The sulfur carrier subunit of molybdopterin synthase from Gammaproteobacteria presents a binder with a chemically mixed surface. Exposed aromatic and aliphatic side chains lie beside charged ones, so a partner must cover the greasy parts without stranding polar groups away from water.

The target sequence was: MKANQIHIRFFASLREAVGCAELVQPLSEACQAADLLTMLANRKELAAVDFAERNLLVAINQQLAGWQDWVTPGDEVAFFPPVTGG

The starting nanobody was: QVQLQESGGGLVQAGGSLRLSCAASRSSISNYVVNWYRQPPGMQRELVATIIPGDRTDYADSVKGRFTISRDRARNTVYLQMNSLKPEDTGVYYCNAEDIRAPVGDAYDYWGQGTQVTVSS

Numbering runs sequentially along each chain, not by an antibody scheme. All structures were computed, and shifts in binding are a structure predictor's assessment of each interface, not measurements.

Initially, the nanobody's CDR1 touched the target's F11 and F80, CDR2 met its tail around V83, and CDR3 stretched from H7 to R15. Each mutant was made from the best design so far, the incumbent.

The first mutant, I52L with E98D, was a poorer predicted binder. Binder I52 had rested on the target's V83, while E98 lay against F11, hydrogen-bonded to the A12 backbone and formed a salt bridge with R15. Aspartate may be too short for that job, but the mutant had no reliable pose, and either change could have been responsible.

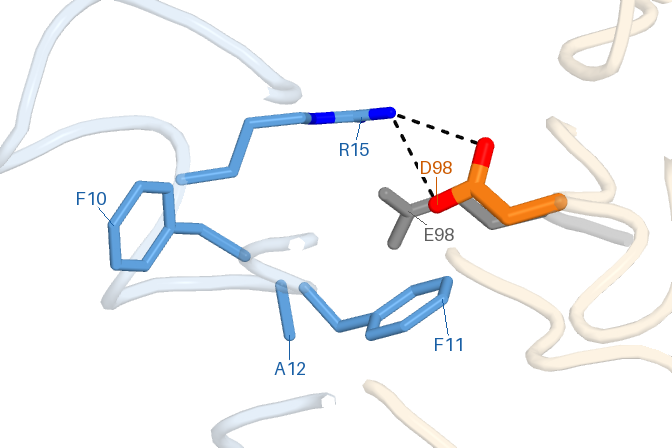
E98D near target F11, A12 and R15, with the old side chain gray, the new one orange and target residues blue. The close-ups each come from a single predicted structure, whose polar contacts are dashed; the description keeps to bonds found in a majority of the models.

P53L with A102Q improved predicted binding. In CDR2, proline had made no consistent contact, whereas leucine reached the target's hydrophobic L64 and F80. In CDR3, Q102 exchanged alanine's backbone bond to target R9 for hydrogen bonds to H7 and E22. Binder I52 also gained F80, and both changes were carried forward.

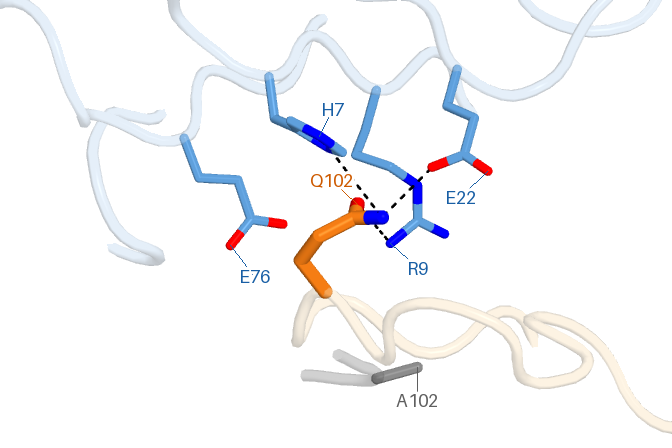
A102Q with target H7, R9, E22 and E76.

Predicted binding fell sharply with D55Q and E98Q, and no dependable pose emerged. Binder D55 had only grazed the target's G86, so suspicion fell on position 98, where glutamine keeps the length but lacks the charge to pair with target R15.

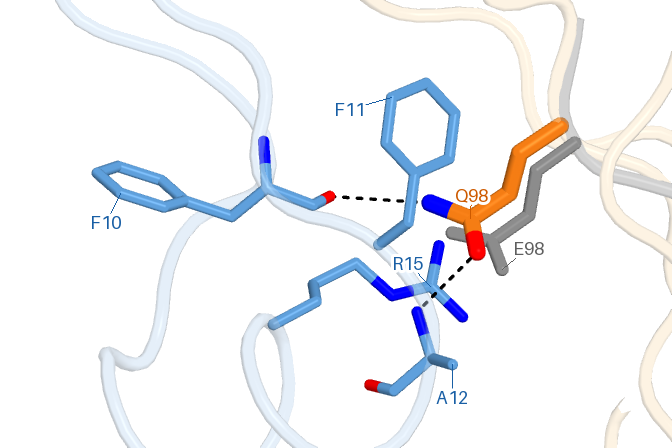
E98Q with target F11, A12 and R15.

E98V with D99F was also a much poorer predicted binder, again without a trustworthy pose. Valine could supply none of glutamate's polar bonds, and phenylalanine added bulk where the binder's backbone had bonded to target R9. The results suggested a need for E98, although it was never changed alone.

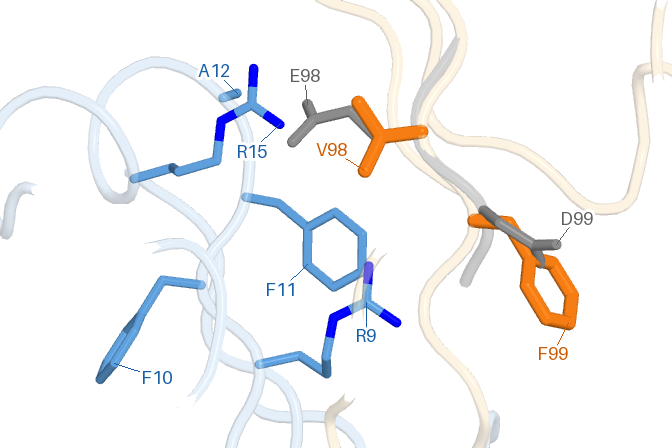
E98V and D99F, laid onto the earlier pose, with target R9, F11, A12 and R15.

Combining L53G and G54D reduced predicted binding. Glycine surrendered leucine's contacts with the target's L64 and F80, and D54 found no stable partner where G54 had brushed G86. Uncovering the hydrophobic patch was a plausible cost.

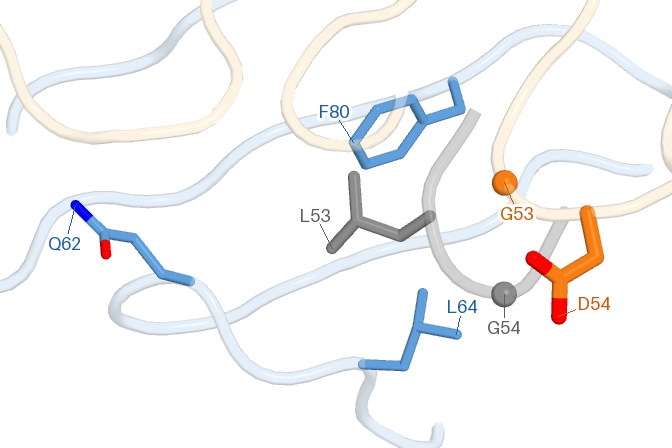
L53G and G54D with target Q62, L64 and F80.

R56L with Q102A gave a poorer predicted binder. Arginine had lain along the target's L57, V83 and G85, but the shorter leucine kept only V83. A102 returned to its backbone bond with target R9, giving up H7 and E22, and binder L53 slipped off F80. The two changes could not be separated here.

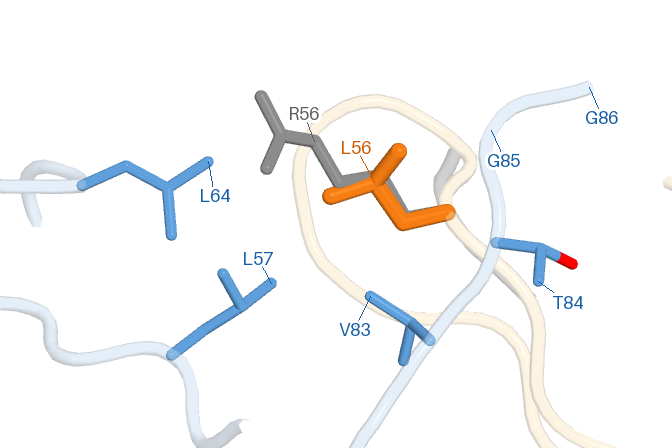
R56L with target L57, V83 and G85.

I52E alone greatly reduced predicted binding, leaving the pose uncertain. Isoleucine had nestled against the target's F80 and V83, and a carboxylate there would probably lose water without gaining a compensating partner.

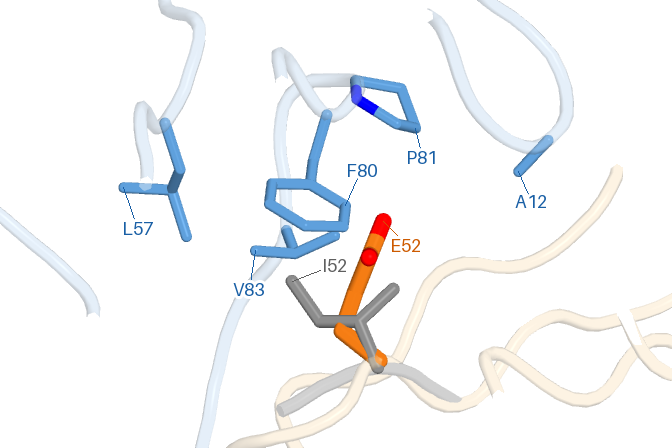
I52E, laid onto the earlier pose, with target F80, P81 and V83.

With D109Q, predicted binding was reduced. The CDR3 aspartate had formed a salt bridge with the target's R15, which the neutral glutamine hardly reached. In this background, little seemed to replace the lost ion pair.

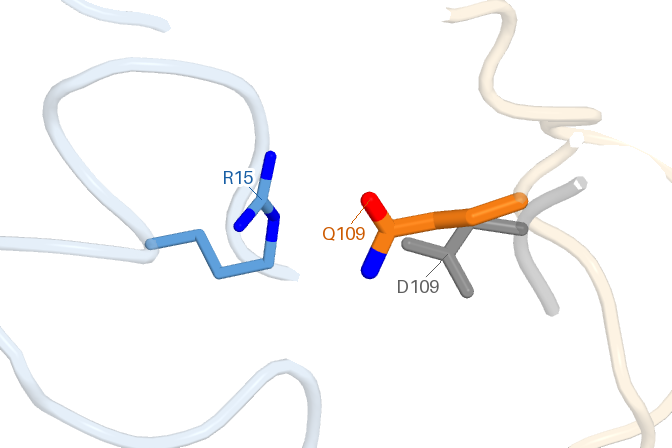
D109Q beside target R15.

Y108K made a poorer predicted binder too. The tyrosine ring had leaned on the target's R15 and A21, while lysine held no lasting contact, perhaps because its charge was unwelcome near arginine. New contacts from binder V104 to target E76 and from G105 to E22 did not compensate.

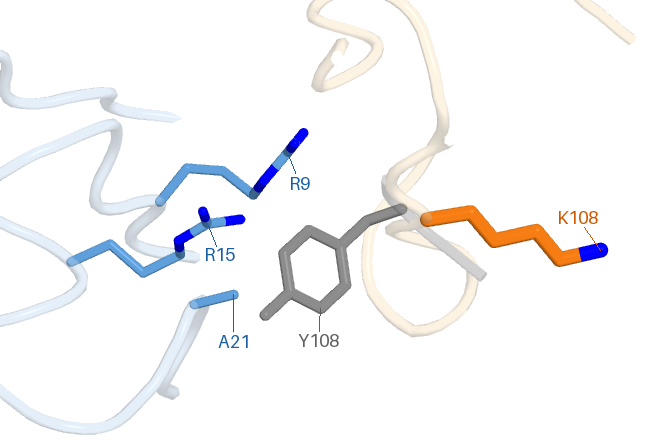
Y108K with target R9, R15 and A21.

Predicted binding declined with L53F and I100H. Phenylalanine still touched the target's L64 and F80, and histidine still touched F11, so the contacts offered no explanation.

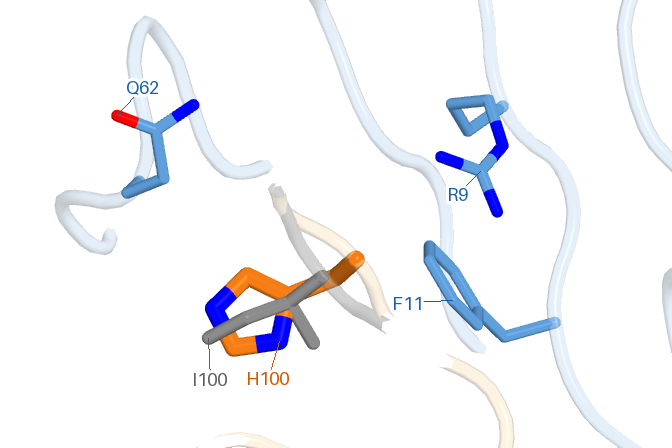
I100H with target R9, F11 and Q62.

D99P with R101S yielded a better predicted binder, and this became the incumbent. Proline preserved the backbone bond to target R9 and may have stiffened CDR3. Serine gave up arginine's backbone bond to R9 but stayed against the target's Q62, now hydrogen-bonding to it and to E76. Binder G105 and A107 also engaged target E22, and R56 reached L64, so the gain may have come from the whole loop resettling.

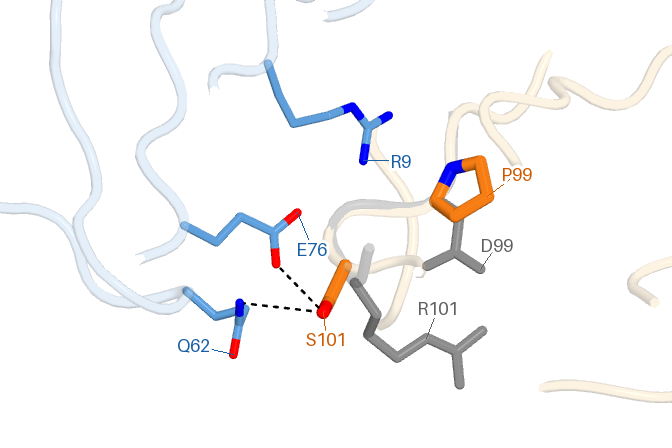
R101S and D99P with target R9, Q62 and E76.

V33L, on its own, was a far poorer predicted binder and could not be placed with confidence. This CDR1 valine had sat against both F11 and F80 of the target, apparently with no room for a longer side chain.

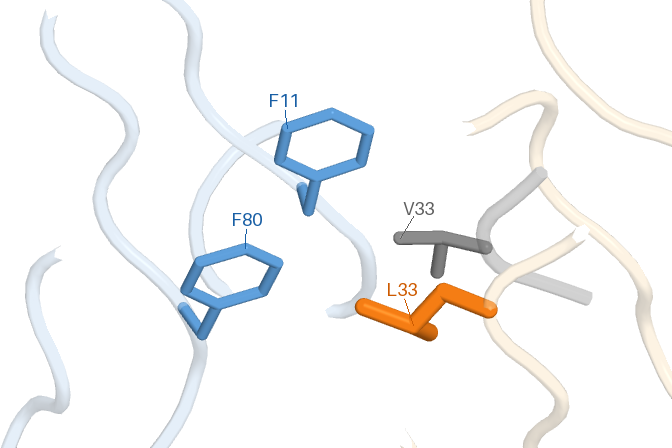
V33L with target F11 and F80.

L53M with S101L lowered predicted binding. Methionine retained the target's L64 and F80, whereas L101 touched Q62 but could not reproduce serine's hydrogen bonds to Q62 and E76. Binder V104 and G105 also lost their partners. A polar site may have been mismatched, though methionine could have contributed.

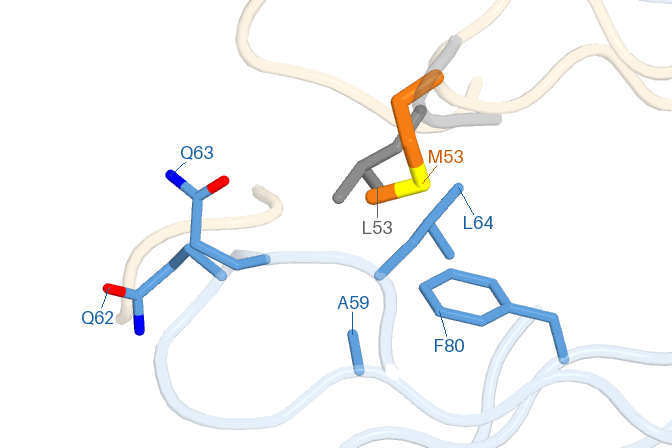
L53M with target Q62, L64 and F80.

Predicted binding was reduced by G105A. The backbone bond to target E22 disappeared, and although binder Y108 picked up E22, S101 lost E76 and V104 left H7. Glycine probably allowed a loop shape that a methyl group disfavored.

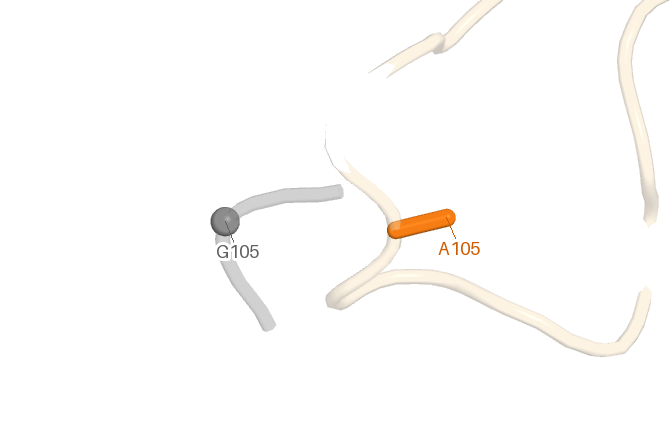
G105A, with the old binder laid onto the new pose and no target residue near enough to draw.

D109Q, tried again on the newer incumbent, improved predicted binding and was kept. The salt bridge was lost as before, but glutamine now stayed against the target's R15, which gained a hydrogen bond from the binder's framework Y37. Binder Y108 settled onto target A21 and E22, although S101 lost its bonds to Q62 and E76. The intervening changes at 99 and 101 had apparently altered what position 109 needed.

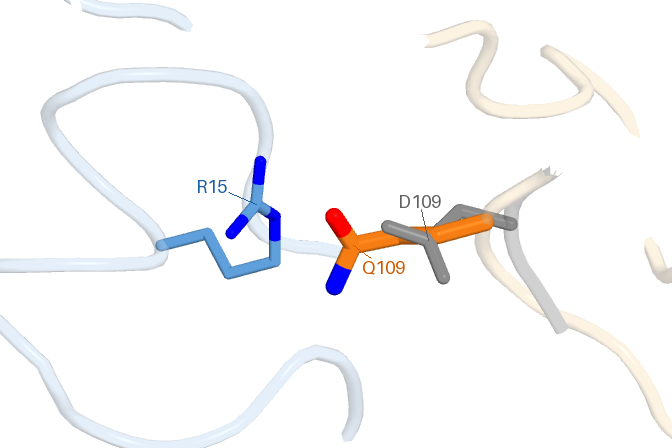
D109Q beside target R15.

R56I with S101R produced a much poorer predicted binder. Isoleucine held the target's L57 and V83 but lost arginine's reach to L64 and T84, and binder I52 came off V83. R101 still touched target Q62 but dropped serine's backbone bond to R9. Both ends of the interface had been disturbed, so neither change could take the blame alone.

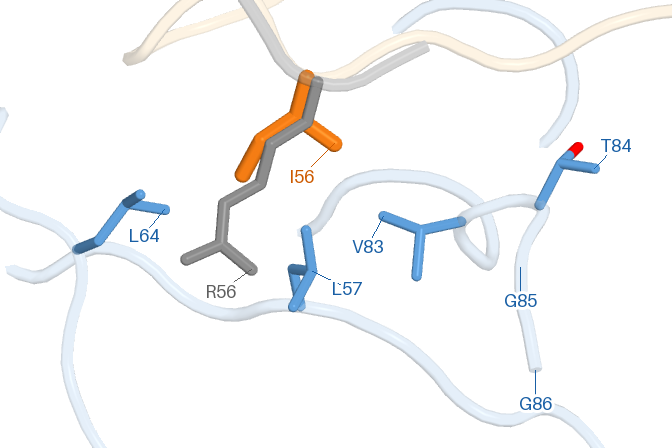
R56I with target L57, L64, V83 and T84.

Q102A by itself gave a better predicted binder and was retained. Glutamine had bonded to the target's H7 and, through its backbone, to E76; alanine reached both through backbone alone. Binder S101 recovered its bonds to target Q62 and E76, and V104 returned to H7, suggesting that the smaller residue let this version of the loop seat better.

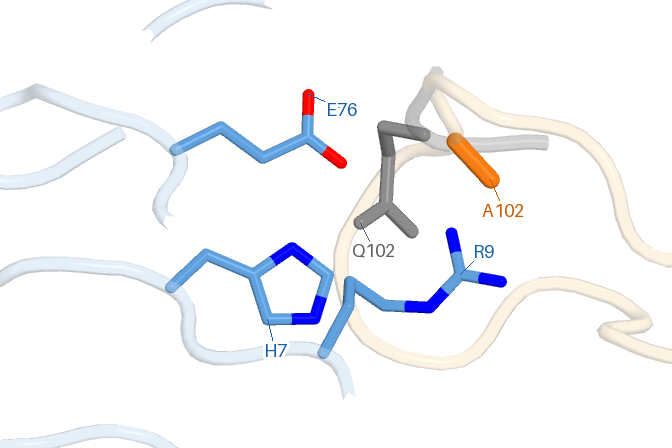
Q102A with target H7, R9 and E76.

That mutant was the best overall, a far better predicted binder than the start, with a confidently modelled interface. It carried P53L, D99P, R101S and D109Q, with position 102 back at alanine.

Its sequence was: QVQLQESGGGLVQAGGSLRLSCAASRSSISNYVVNWYRQPPGMQRELVATIILGDRTDYADSVKGRFTISRDRARNTVYLQMNSLKPEDTGVYYCNAEPISAPVGDAYQYWGQGTQVTVSS

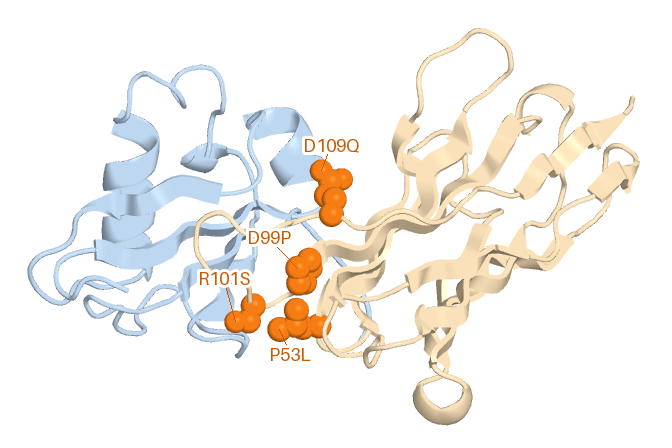
The final complex, with the target pale blue, the binder pale orange and side chains differing from the start as orange spheres.

The predictions favored closely fitted aliphatic side chains over the target's F11, L64, F80 and V83: a small valine at binder position 33, isoleucine at 52 and leucine at 53. Extra bulk at 33 and charge at 52 were especially costly. Along the target's tail, designs with the long R56 fared better than those with shorter replacements, though these always came with another change.

Around the target's R15 and A12 backbone, the predictions favored keeping the binder's E98, with tyrosine rather than lysine at 108. Against the polar stretch of target H7, R9, Q62 and E76, they favored a CDR3 of compact residues, P99, S101 and A102, bonding through backbone and a hydroxyl, with glycine left at 105. Glutamine at 109 and alanine at 102 came out ahead only in the later loop, so preferences at those positions are best judged together with their neighbors.